# Side-chain edits in a minibinder against the thioesterase PaaI

The target was the acyl-coenzyme A thioesterase PaaI from Myxococcota.

Target sequence: MKLGIETLRDPTRVLDMWKSLSAKTFGKQLFARAISLAVPYTGSISPLVLELEAGRAKVQMRDRWGVRNHLRCVHAVALMNLGEAVTGLAVMSLLPPGARGIVRELAMEYVKKARGTITGDAQVQIPEGPGTHEFEVTGELRNSIGEVVARVRARWRIDVPEAGVANAETGAAAAS

Starting binder: DDYKDAEFLMFFDFILKDGKPARVFAYKLKDGKRALAVLKDKKTGKVLKKVKLDMKEFLDALFDDDLRNRIFN

Predicted complex (target, then binder):
């Protein structure tokens, strides 16, 4: 079955889309552009996903005109965009079928001025089993020499359905 | 048909300027340098348009709304 960009709108299918694309020529660039089409705000920083595994993500943002502040540093909101993307991907990679989630809080500590390419890294384990869970995921943003420039925290709420009981709309693919 | 020997990449939905929904199926051509985008009517599956473009142009069109409209509308 061919995968479409709307697959990225189901958070439980994000890792599947990555696995489908990352093995292809231009696969990481295609995944980055697919994110941009599916989630335009996230795409505004032109993120490049370097690694995506169950519970682990690494995402890179280049220092370019569109992400700079008036002091030629990477804008604080661009850093938060990257932090949200990397922590969000780490969580989504662990979501079981039919799960839904929402970020309840986002916070970032700005440690030092950010210049050059910035790489975000997040790892997480999430509560298992059906029901409603809340948890926190953290990530670090580092410059090209490995220094932490910012730390992100995201508080999530997820709703996990009972095994074998899915939402009526679950599995509705965009394939026509 | 050129695209049966091409590598499928992805599809995405696209609203034509007359408001009708289409689906764009994107392929990498055998030369490894160009993409083929095949626009189909979402209801009927009828091929509406085929566009060959450089891979860089295709990647740019995925995040640039104006370019995407210029290429596919």
């Amino acid at each position: 079955m061919k995968l479409g960009i709307e697959t990225l709108r189901d958070p439980t299918r994000v890792l599947d889309m990555w696995k489908s694309l990352s093995a292809k020529t231009f696969g990481k660039q295609l995944f980055a552009r697919a994110i941009s089409l599916a989630v335009p705000y996230t795409g505004s920083i032109s993120p490049l996903v370097l690694e995506l595994e169950a519970g682990r993500a690494k995402v890179q943002m280049r220092d370019r005109w569109g992400v700079r502040n008036h002091l030629r540093c990477v804008h604080a909101v661009a850093l938060m965009n990257l932090g949200e993307a990397v922590t969000g991907l780490a969580v989504m990679s662990l979501l079981p079928p039919g799960a839904r989630g929402i970020v309840r809080e986002l916070a970032m500590e700005y440690v030092k001025k950010a210049r050059g390419t910035i790489t975000g890294d997040a790892q997480v384990q999430i509560p298992e089993g059906p029901g409603t869970h809340e948890f926190e995921v953290t990530g670090e943003l580092r410059n090209s020499i490995g220094e932490v420039v910012a730390r992100v925290r995201a508080r999530w709420r997820i709703d996990v359905p009972e095994a074998g009981v899915a939402n009526a709309e679950t599995g509705a693919a965009a394939a026509s | 048909d050129d695209y049966k020997d091409a590598e499928f990449l992805m599809f995405f939905d696209f609203i034509l300027k007359d408001g009708k929904p289409a689906r764009v199926f994107a392929y990498k051509l055998k030369d490894g340098k160009r993409a083929l985008a095949v626009l189909k009517d979402k209801k009927t599956g009828k091929v509406l348009k085929k566009v060959k473009l450089d891979m860089k142009e295709f990647l740019d069109a995925l995040f640039d709304d104006d370019l995407r409209n210029r290429i596919f509308n």

All structures and changes in binding described here were predicted by computation, and none was measured.

## Design 1: F8H+L62Y

F8H+L62Y ranked worse than the starting binder, which remained the current lead. F8, in the binder's first strand, had rested against target K2, and L62, in its first helix, against target R33. Both replacements were more polar, and tyrosine also needs more room than leucine. The variant could not be placed reliably, so its contacts offered no explanation.

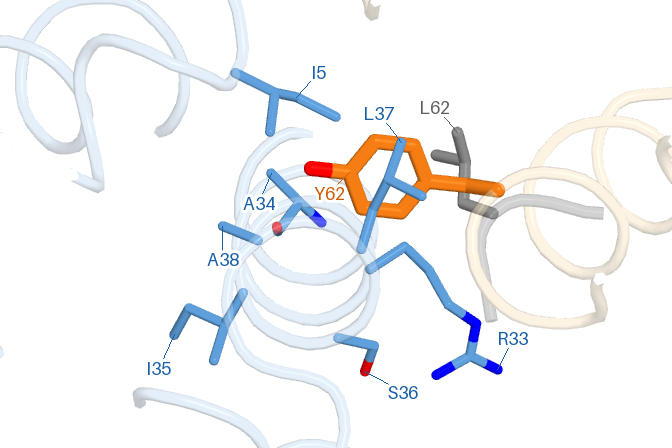
L62Y overlaid on the earlier pose near target R33, A34 and L37, with the old side chain gray, the new one orange and target residues blue. Here and below, any dashes link polar atoms that lie close in one sampled model; the description keeps to bonds found in a majority of the models.

## Design 2: F11I+F58W

The predicted effect of F11I+F58W was negative. Binder F11 had covered target K2, L3, G4 and E6 while its backbone paired with target L3 and I5. Binder F58 had met target L30. Isoleucine may have covered too little surface, or tryptophan may have crowded its site, but no dependable pose emerged to test either idea.

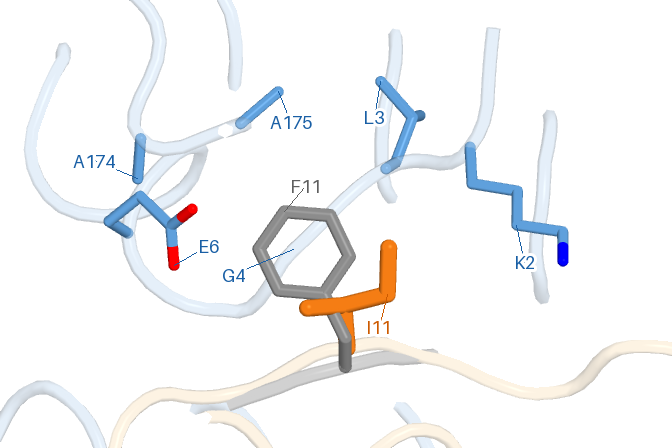
F11I overlaid on the earlier pose beside target K2, L3, G4 and E6.

## Design 3: L62I+R68L

L62I+R68L reduced predicted binding. Binder L62 had leaned on target R33, while R68, in the binder's second helix, had only grazed target L37. The pair reshaped one hydrophobic side chain and removed a positive charge. The resulting pose was uncertain, and this comparison could not separate the two effects.

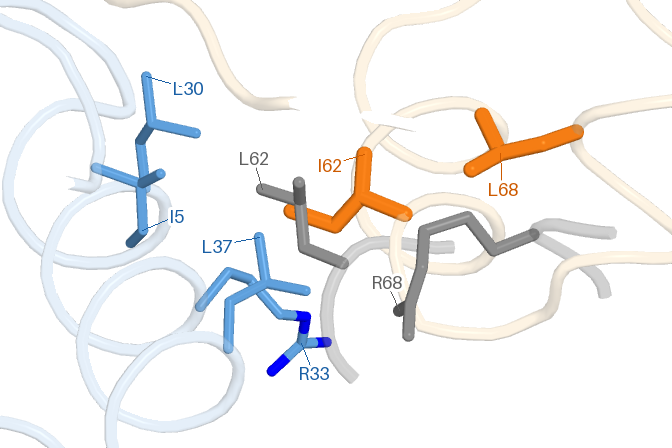
L62I+R68L with target I5, L30, R33 and L37.

## Design 4: F8Y+F11Y

F8Y+F11Y improved predicted binding and became the current lead. Each edit added a hydroxyl to a ring in the first strand. Y8 kept the packing against target K2 and the hydrogen bond from its own backbone to target K24, and added a hydrogen bond to the backbone of target L3. Y11 reproduced the contacts of F11.

Elsewhere, binder M10 reached target A34 and binder F25 reached target K2, although binder Y27 lost its hydrogen bond to that lysine. The new bond from Y8 was a plausible source of the gain, but neither edit was tested alone.

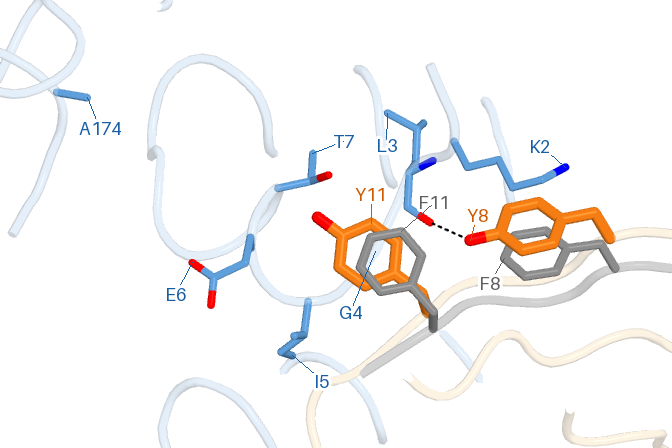
F8Y+F11Y beside target K2, L3, G4, I5 and E6.

## Design 5: L62I

With L62I alone, the design ranked far better and took over as the current lead. Isoleucine retained the contact with target R33 and also reached target L37. It branches closer to the backbone than leucine, a shape that probably fitted this face of the target helix better. Binder L9, M10 and Y11 gained contacts with target K24, G4 and I5, respectively, while binder F12 lost target I5.

In hindsight, R68L was the likelier liability in design 3, although that design also lacked the two new tyrosines.

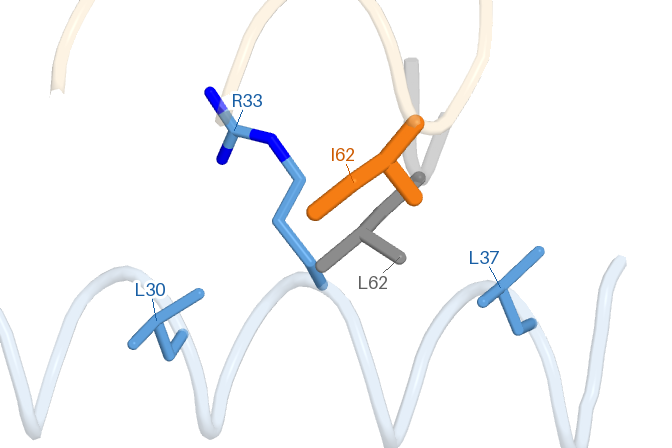
L62I with target L30, R33 and L37.

## Design 6: L9M+F63T

L9M+F63T had a positive predicted effect, and both edits were carried into the current lead. In the first strand, M9 kept leucine's contacts with target K24 and L30 and extended to target L21, as a longer, flexible hydrophobic chain can. In the first helix, F63 had packed against target R33, S36 and L37, which the smaller T63 only brushed.

Binder F12 and F14 also gained target A34 and L37, respectively, and binder K28 formed a hydrogen bond to the backbone of target T25. Better strand packing may have outweighed the lost ring, but each edit's share remained unknown.

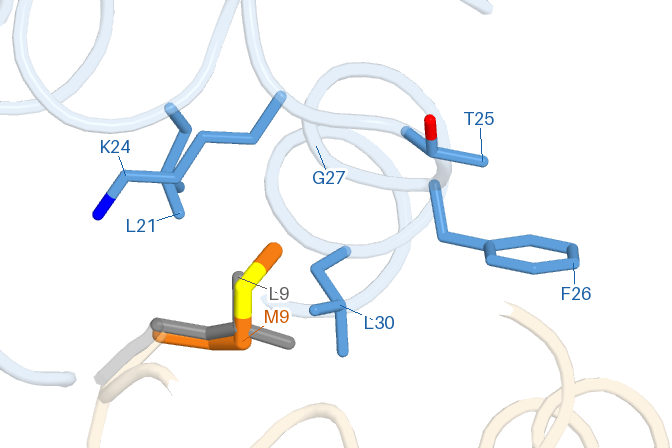
L9M among target L21, K24, T25 and L30.

## Design 7: F12W+F25G

F12W+F25G was expected to give a weaker binder than the current lead. Binder F12 had lain on target L30, A34 and L37, whereas the bulkier tryptophan met target I5 and L37. Glycine in the second strand gave up the contact with target K2, and binder M10 and F14 lost target G4 and L37, respectively. Either a poorer hydrophobic fit or a strand loosened by glycine could have been responsible.

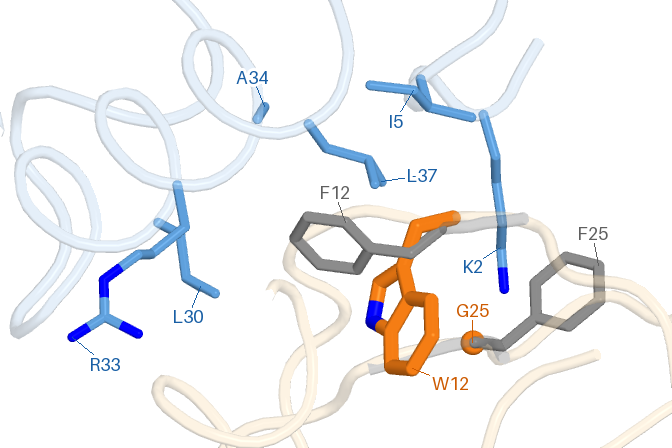
F12W+F25G with target K2, I5, L30, A34 and L37.

## Design 8: D1T+D60Y

D1T+D60Y left predicted binding essentially unchanged, and the current lead stayed. Binder D1 had only skimmed target K2, while D60, in the first helix, had formed a salt bridge with target R33. Neither replacement made a lasting contact, though binder T63 settled against target S36. The salt bridge perhaps contributed little, as is common for exposed charge pairs, or its loss was offset.

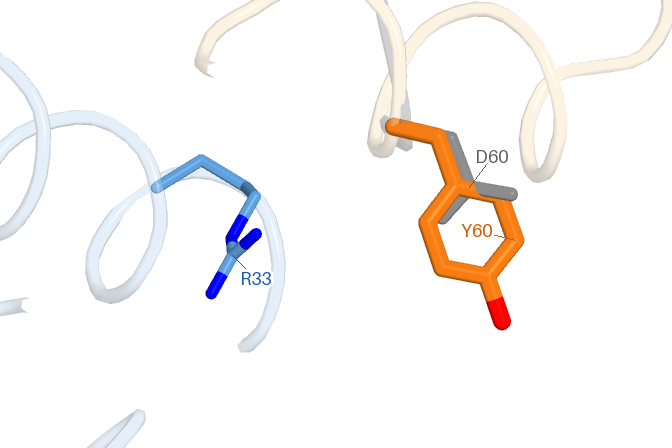
D60Y and target R33.

## Design 9: Y11L+L59V

Y11L+L59V ranked far worse. L11 preserved the backbone pairing with target L3 and I5, but packed only against target G4, where tyrosine had spanned K2 through E6. In the first helix, V59 kept leucine's partners, target Q29, L30 and R33, while nearby I62 lost target L37. Losing the broad ring looked the likelier cause, though the shorter valine may have contributed.

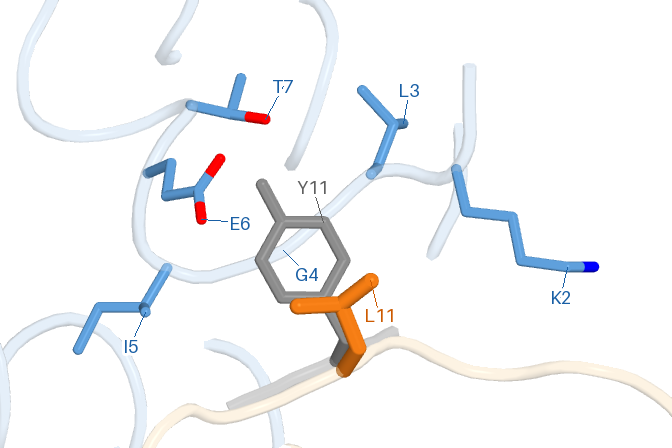
Y11L alongside target K2 through T7.

## Design 10: Y27Q+K56V

Predicted binding was greatly reduced by Y27Q+K56V. Y27, in the binder's second strand, and K56, in its first helix, had made only glancing contacts with target K2 and F26, respectively. The variant adopted a different pose, with V56 against target C73 and Q27 lacking a steady partner. The light original contacts did not explain so large a loss, though Y27 might have supported the binder's own fold.

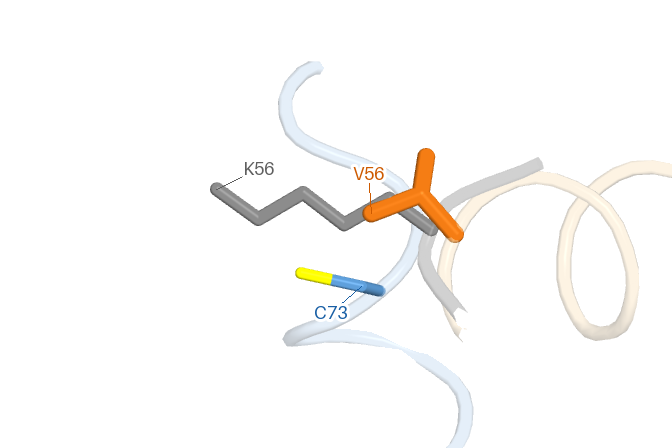
K56V near target C73, with the earlier binder overlaid on the variant's pose.

## Design 11: Y8M+M10I

For Y8M+M10I, the predicted effect was strongly negative. M8 lost both hydrogen bonds made by Y8 and only brushed target M1, L3 and K24. Binder M10 had reached target G4, M17, L30 and A34, whereas isoleucine met target I5 and M17. Neighboring M9 and Y11 lost contacts too, and gains such as a salt bridge from binder E7 to target K24 did not compensate. Together, the edits appeared to loosen the first strand's fit.

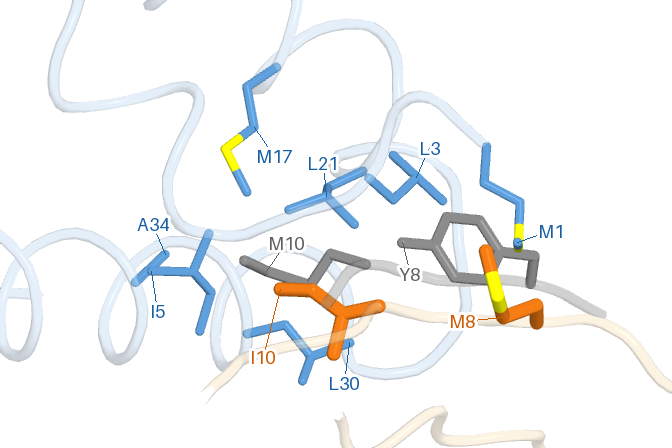
Y8M+M10I with target L3, I5, M17, L30 and A34.

## Design 12: D13E+L59Y

D13E+L59Y was expected to make a much weaker binder. D13, in the first strand, had touched target I5 and sat near the like-charged target E6, a possible repulsion that glutamate would not remove. Binder L59 had fitted against target Q29, L30 and R33, where tyrosine may have been too large. Without a trustworthy pose, both explanations stayed tentative.

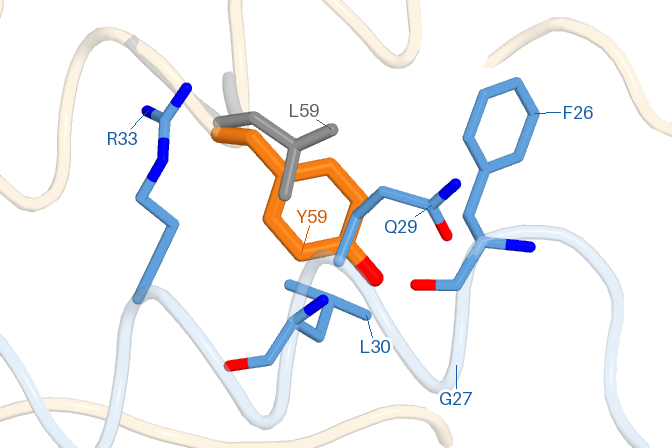
L59Y overlaid on the earlier pose near target F26, Q29, L30 and R33.

## Design 13: D2W

D2W sharply reduced predicted binding. D2, in the binder's N-terminal loop, had formed a salt bridge with target K2, and tryptophan found no stable contact in its place. Binder F14 also lost target L37, while binder E7 gained a salt bridge to target K24. This single edit suggested that the negative charge mattered here, although the added bulk could also have hurt.

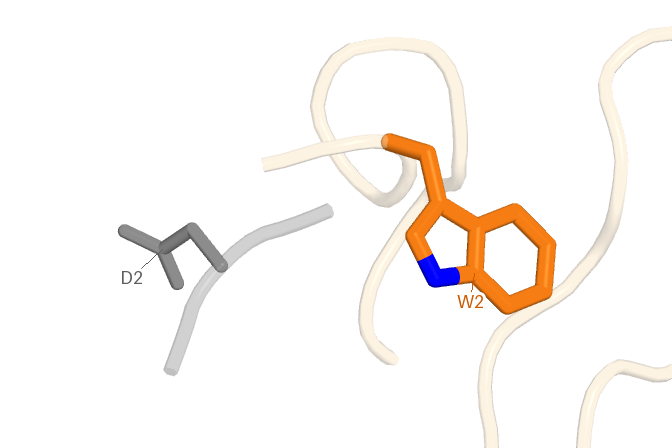
D2W, with the earlier binder overlaid on the variant's pose and no target residue close enough to draw.

## Design 14: F12L+L59Y

F12L+L59Y ranked far worse than the current lead. The pair removed the binder's ring from target L30, A34 and L37 and again put tyrosine where leucine had met target Q29, L30 and R33. The variant's placement was unreliable. Two large losses sharing L59Y cast suspicion on that edit without isolating it.

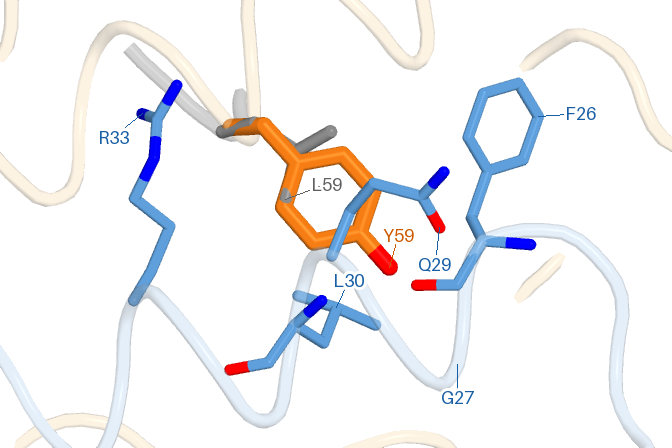
L59Y superimposed on the earlier pose beside target Q29, L30 and R33.

## Design 15: F25E+L59E

F25E+L59E had a strongly negative predicted effect. Binder E25 lost phenylalanine's contact with target K2, despite carrying a charge complementary to that lysine. The pose changed, and binder E59 lay against target F26 instead of Q29, L30 and R33. Burying a carboxylate is costly, so charge probably suited one or both packing sites poorly.

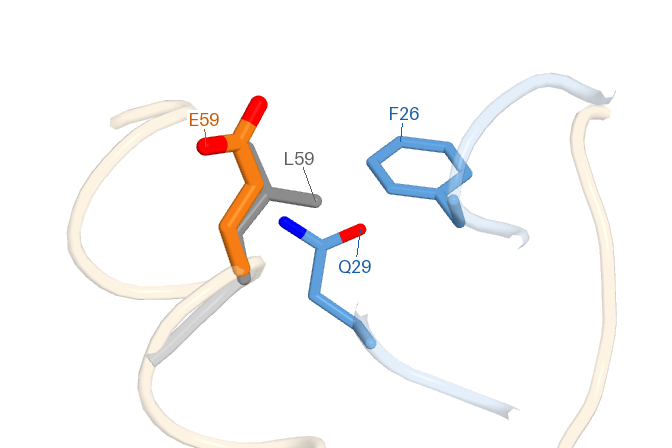
L59E near target F26 and Q29, with the earlier binder overlaid on the variant's pose.

## What the predictions favor

The best overall was design 6, which carried F8Y+L9M+F11Y+L62I+F63T. It ranked far better than the start, and its interface was predicted with confidence.

Final binder: DDYKDAEYMMYFDFILKDGKPARVFAYKLKDGKRALAVLKDKKTGKVLKKVKLDMKEFLDAITDDDLRNRIFN

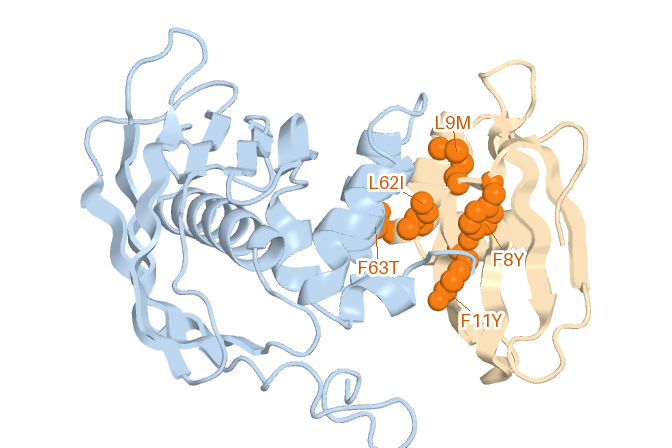
The final complex, with the target pale blue, the binder pale orange and side chains that differ from the start as orange spheres.

The predictions favor a binder strand that pairs with the backbone of target L3 and I5. Along it, they favor tyrosine at position 8 for hydrogen bonding, a broad ring at 11, flexible methionines at 9 and 10, and phenylalanine at 12. The last three cover the hydrophobic surface of target M17, L21, L30, A34 and L37.

In the binder's first helix, medium-sized aliphatic side chains are preferred: leucine at 59 and, most clearly, isoleucine at 62, against target R33 and L37. Target K2 appears best served by an acidic residue at binder position 2 and a ring at 25, whereas the binder's ring at 63 and salt bridge at 60 seem dispensable.

The predictions argue against tryptophan at binder position 2. Less certainly, because those edits came in pairs, they discourage replacing the favored rings at 8, 11, 12, 25 and 27, branching at 10, and smaller, bulkier or charged side chains at 59.